# A minibinder for a nuclear transport factor 2 family protein

The site on this nuclear transport factor 2 family protein posed a mixed chemical problem. Carboxylates, which are costly to strip of water, lay beside aromatic and aliphatic side chains that favor burial, and an 80-residue helical binder had to accommodate both. All structures and effects on binding here came from prediction, so they are plausible estimates rather than measurements.

Target sequence: MHQLLIGCFCLLGPAVLAQASKPQLLKLSKPALFEKLTDDLEADRLFRLYRTDLKLKQVTRNRHEPTVKDSVLIANTPDDRLTLLKNRYNTLLVGATFTSTKVSFGGLKVGVTKAVFCRTFHLSPVYTTYAFTDGMEDFVQLTCTFANGKLKAVEYRYLINPDAID

Starting binder, the first reference: SEKLREFLEQIRNLGDYYKNRLKKTNDEEDQRRILAFAKQAVREIIRKAKREGLSPDEIEKLRELFEELFEQLIEEARSN

Predicted structure:
């Protein structure tokens, strides 16, 4: 009688390792690229663009200069959320999440294909999430998240806690 | 240009403002937050300058001043 015991215990390790890395993050600290990606995030422009959605959340006194009042303004639409800090010296974007097409990122918008995004910025397309930091201490991060091969969401976030000072 | 001169002065004024804030604290966490706000405030001026049509050469002069001032702010934080 025949013996059909064909020993095929081939190692699937390399193929399994390649499969296990599908959801991947690329983090880049490149000031010139960060600047290009965030050019459209100018705070006075965002204030005008979201004017009817921005609401005054709070007014606090600056810890280090009590004569300075900080106004926190929040816009909360179905697709976008952003927080602005406004005082007499400046207006700053403190945080945001964009899922609409209202804002561009280096000339590209939510819904752009990953192929176009990666070709435009000379990036490998193997990742699903791209994080760009502002260089020189990396205080701020822009995170671009892809789903179904298209840019789904962009987040702007401070990497340090902005609430513990002024 | 006159616009360049105005933006350079705005960056210098912000530098003076944040340097003074750094002198009022020796807490490292406060200093890092002040540095973060200073950096983003100057980036905001550069974004405005681009939107107002300053040339690439003019924008580079703003970046050079920013880098110089930011190094001074870091040194101010360390000296406290």

Each trial was compared with the reference, meaning the best design up to that point.

## Trial 1: I46Y

The replacement I46Y lowered predicted affinity and was dropped. Ile46, in the binder's second helix, had only grazed target Glu35, and the larger tyrosine found no lasting partner. Binder Leu35 also lost its packing against target Phe139, so the cost may have been indirect.

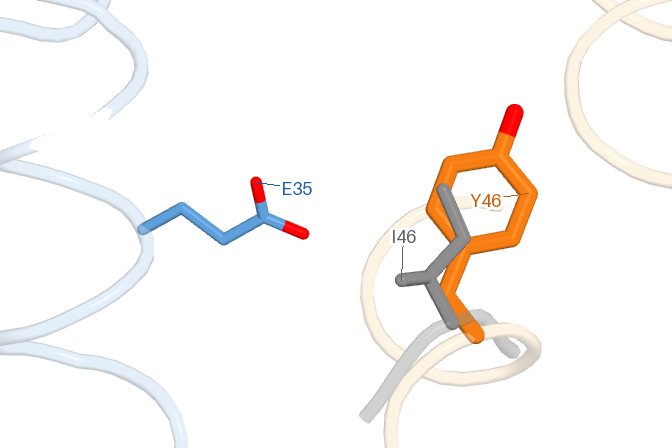
I46Y near target Glu35, with the old side chain in gray, the new one in orange and the target in blue. Here and below, any dashes link polar atoms that lie close in one sampled model; the text goes by what most predictions agree on, which may be fewer bonds.

## Trial 2: K48E

With K48E, the modelled interaction became much weaker, and lysine stayed. From the second helix, binder Lys48 had rested against target Glu42 and formed a salt bridge with Asp44. Glutamate kept neither contact, probably because it brought negative charge to an already acidic surface.

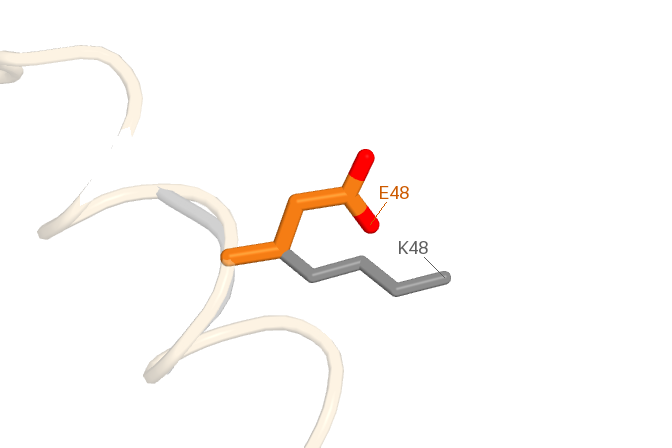
K48E, with the old binder laid onto the new pose and no target residue close enough to draw.

## Trial 3: R32Q

R32Q left predicted affinity about the same and was not adopted. Binder Arg32, early in the second helix, had paired with target Glu137 and lain against Phe139, whereas glutamine merely brushed Phe139 and Ile160. This salt bridge therefore appeared dispensable.

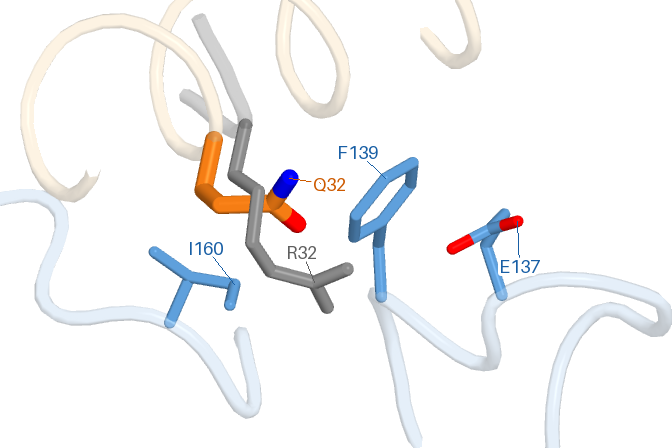
R32Q with target Glu137, Phe139 and Ile160.

## Trial 4: R47L

Predicted affinity fell sharply with R47L, so the reference stood. Arg47, in the binder's second helix, had hydrogen-bonded to the side chain and backbone of target Thr38 while packing against Thr38, Asp39 and Glu42. Leucine still touched both acids but offered no charge or hydrogen bonds, which suggested that packing alone was insufficient.

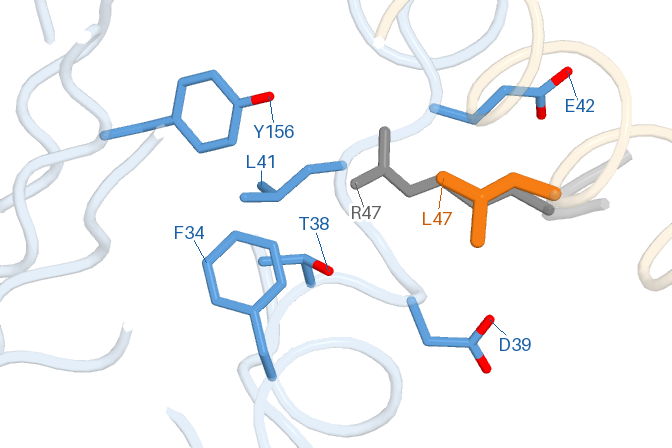
R47L with target Thr38, Asp39 and Glu42.

## Trial 5: K50H

K50H greatly weakened the modelled interaction and was discarded. Binder Lys50, late in the second helix, had formed salt bridges with target Glu35 and Asp39. Histidine held neither, plausibly because it is shorter and mostly uncharged at neutral pH.

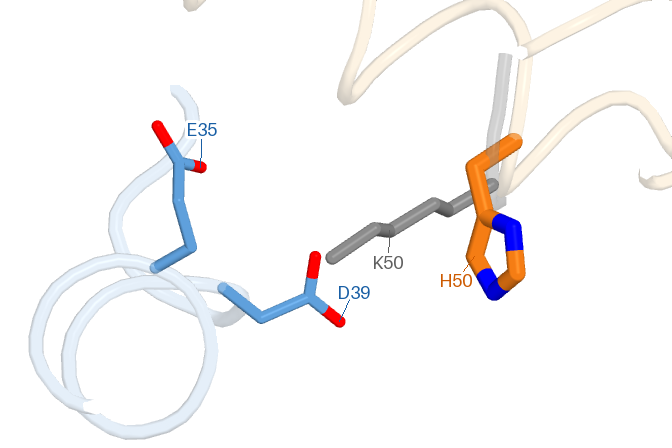
K50H with target Glu35 and Asp39.

## Trial 6: F70L

F70L gave lower predicted affinity, and phenylalanine was retained. From the third helix, binder Phe70 had reached target Met136 and Phe139. Leucine made no stable contact, and binder Leu35 and Lys39 also lost their packing against Phe139. The larger ring seemed to hold this nonpolar cluster together.

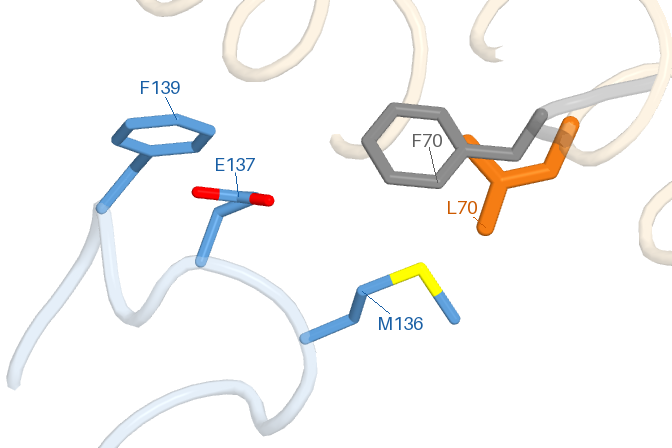
F70L with target Met136, Glu137 and Phe139.

## Trial 7: R47T

The modelled interaction was far weaker with R47T, which was set aside. Like leucine, threonine touched target Asp39 and Glu42 but lost the hydrogen bonds to Thr38. A small polar group apparently could not substitute for arginine's reach and charge.

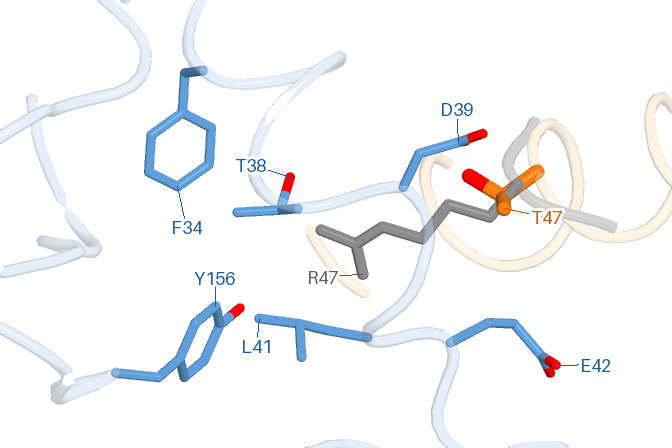
R47T with target Thr38, Asp39 and Glu42.

## Trial 8: E28P

E28P made little difference to predicted affinity, and the reference was unchanged. Neither residue at binder position 28 engaged the target. Proline often disrupts helices, but this position near the start of the second helix probably made it tolerable.

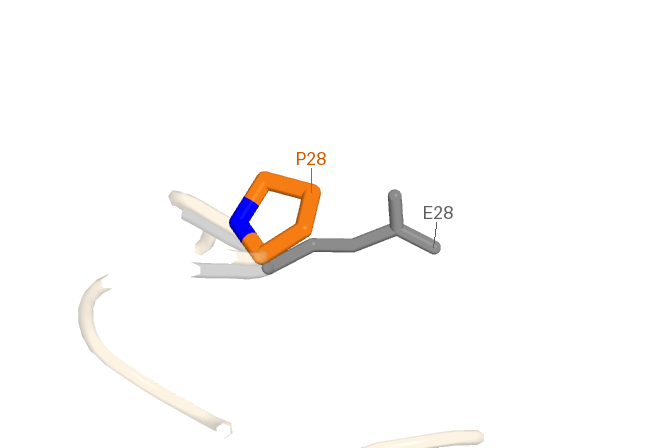
E28P, with no target residue near enough to draw.

## Trial 9: R33E

R33E weakened the modelled interaction and was not kept. Binder Arg33, in the second helix, had packed against target Ile160 and Ala164 and hydrogen-bonded to the Asn161 backbone. Glutamate preserved the packing and gained a salt bridge with target Arg63, which apparently did not compensate for the lost hydrogen bond or positive charge.

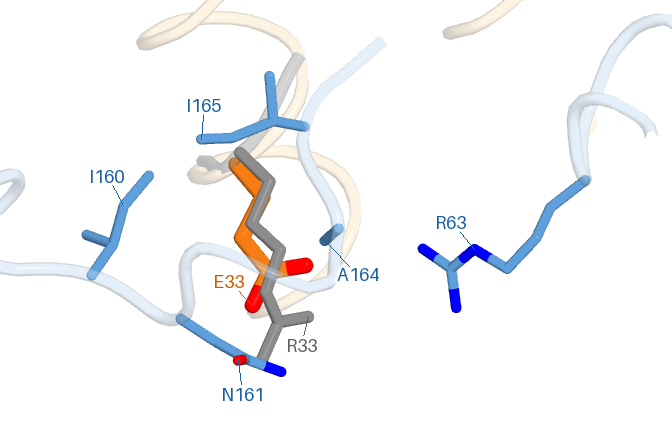
R33E with target Arg63, Ile160, Asn161 and Ala164.

## Trial 10: Y18Q

Predicted affinity held roughly level with Y18Q, which was not carried forward. Tyr18, in the binder's first helix, had hydrogen-bonded to target Asn90, while glutamine had no persistent partner. That bond seemed to contribute little.

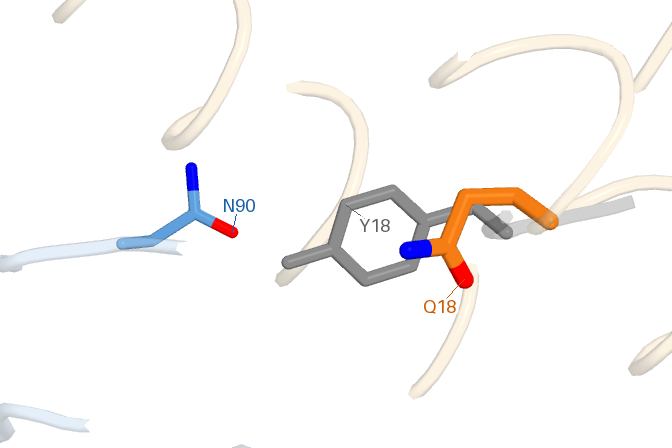
Y18Q with target Asn90.

## Trial 11: R21Y

R21Y strengthened the modelled interaction, and this design became the reference. Binder Arg21, in the first helix, had formed a salt bridge with the target's terminal Asp166. Tyrosine instead lay against target Asn62, His64 and Glu65, hydrogen-bonding to Asn62 and Glu65. A ring tipped with a hydroxyl may have suited this polar loop by supplying packing and hydrogen bonds together. Binder Tyr17 also gained a hydrogen bond to target Asn87.

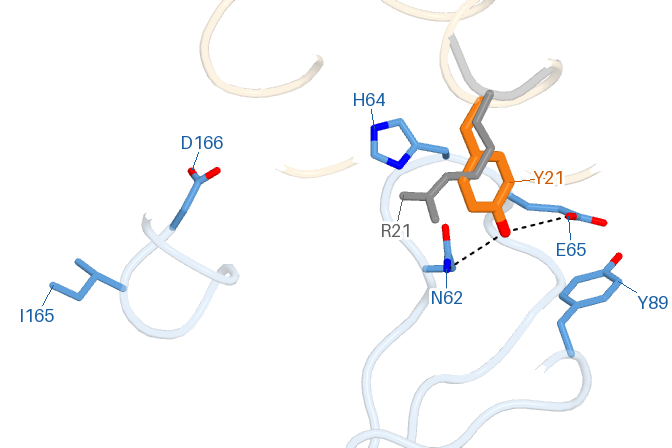
R21Y with target Asn62, His64, Glu65 and Asp166.

## Trial 12: R47L

Repeated on the Tyr21 reference, R47L gave much lower predicted affinity and was rejected. Leucine again stayed against target Asp39 and Glu42 without bonding to Thr38. As in both earlier replacements of Arg47, binder Gln40 lost its hydrogen bond to target Asp134, suggesting that arginine also helped seat the helix.

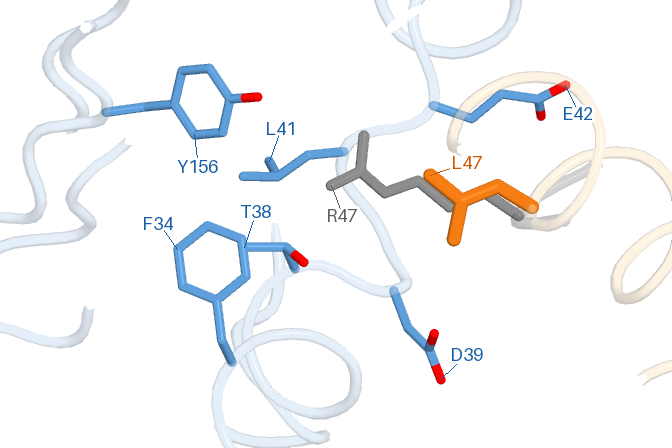
R47L with target Phe34, Thr38, Asp39 and Glu42.

## Trial 13: Y17R

Predicted affinity rose with Y17R, which joined R21Y in the reference. In the first helix, binder Tyr17 had touched target Tyr89 and hydrogen-bonded to Asn87; arginine kept only the Tyr89 contact. Elsewhere, binder Lys39 and Phe66 gained packing against target Met136, while binder Tyr18 and Tyr21 let go of target Asn90 and Asn62, respectively. Arginine can interact favorably with an aromatic ring, but these contacts did not clearly explain the gain.

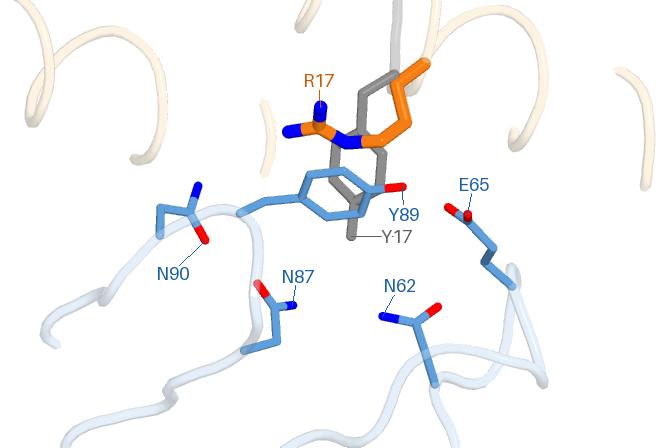
Y17R with target Asn87, Tyr89 and Asn90.

## Trial 14: K50E

K50E made the modelled interaction weaker, so Lys50 remained. Its salt bridges to target Glu35 and Asp39 gave way to a carboxylate close to Glu35. Together with the histidine result, this pointed to lost positive charge as the shared cost.

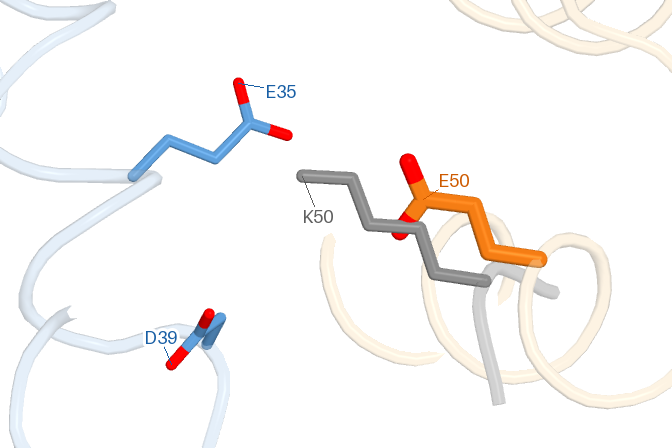
K50E with target Glu35 and Asp39.

## Trial 15: E44R

E44R lowered predicted affinity substantially and was dropped. Binder Glu44, in the second helix, had hydrogen-bonded to the backbone of target Ala43 despite sitting near the like-charged Glu42. Arginine gained salt bridges to target Glu42 and Asp44, along with contacts to Asn90 and the Thr91 backbone. However, the Ala43 bond disappeared, and binder Gln40 lost contact with target Asp134 and Val140. Disturbing this central fit may have outweighed the better charge match.

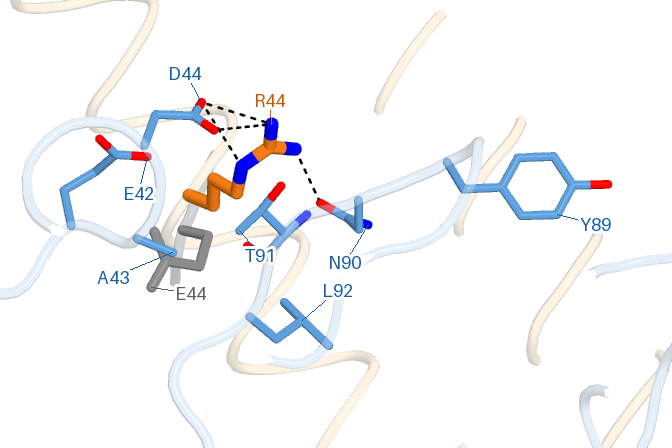
E44R with target Glu42, Ala43, Asp44, Asn90 and Thr91.

## Trial 16: E29K

The modelled interaction was essentially unchanged by E29K, and the reference stood. Binder Glu29, early in the second helix, had only skimmed target Asn161, and lysine made no lasting contact. Added positive charge seemed to bring little without a partner.

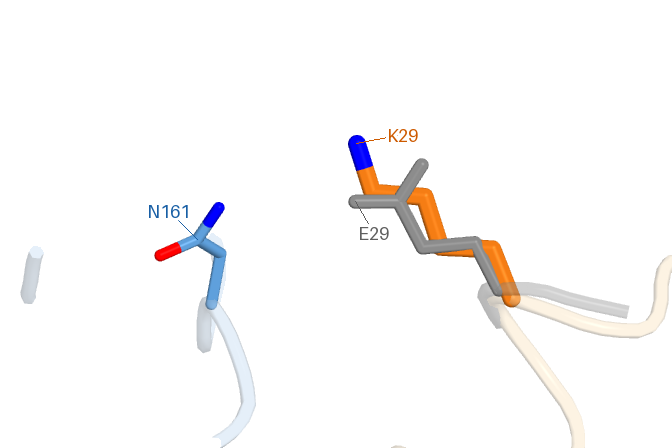
E29K near target Asn161.

## Trial 17: I59H

With I59H, predicted affinity was lower, and isoleucine stayed. Binder Ile59, in the third helix, had lightly touched target Glu35, whereas histidine had no steady partner. Binder Lys50 also lost its salt bridge to Glu35, a possible indirect cause.

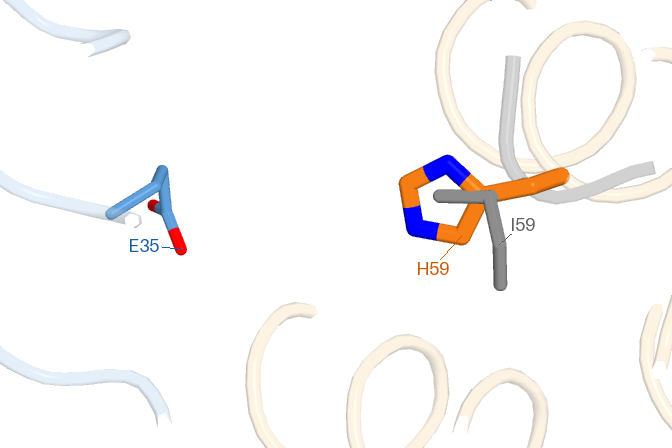
I59H near target Glu35.

## The design with R21Y and Y17R

The best design came from trial 13 and carried R21Y and Y17R. Its predicted affinity was much higher than that of the starting binder, and its interface was modelled with confidence.

Final sequence: SEKLREFLEQIRNLGDRYKNYLKKTNDEEDQRRILAFAKQAVREIIRKAKREGLSPDEIEKLRELFEELFEQLIEEARSN

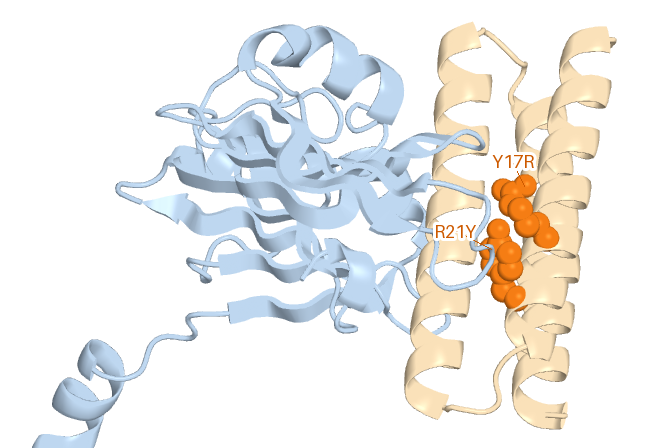
The final complex, with the target in pale blue, the binder in pale orange and the Y17R and R21Y side chains as orange spheres.

## What this target wants from a binder

The predictions favored long, positively charged side chains along the second helix: binder Arg47 at target Thr38, Lys48 at Asp44, and Lys50 at Glu35 and Asp39. Arginine was also preferred to glutamate at binder position 33. Position 44 ran the other way, favoring a glutamate bonded to the target backbone.

On the flanks, the predictions favored binder Phe70 against target Met136 and Phe139, Tyr21 against the target's His64 and Glu65, and Arg17 against its Tyr89. Binder Phe37, Lys39 and Gln40 made central contacts but were never varied, while positions 18, 28, 29 and 32 each tolerated the one replacement tried.

The predictions argued against neutralizing or reversing the charges at binder positions 47, 48 and 50, shrinking Phe70, or putting polar rings in place of Ile46 and Ile59. They also disfavored trading a hydrogen bond to the target backbone at Ala43 or Asn161 for new salt bridges.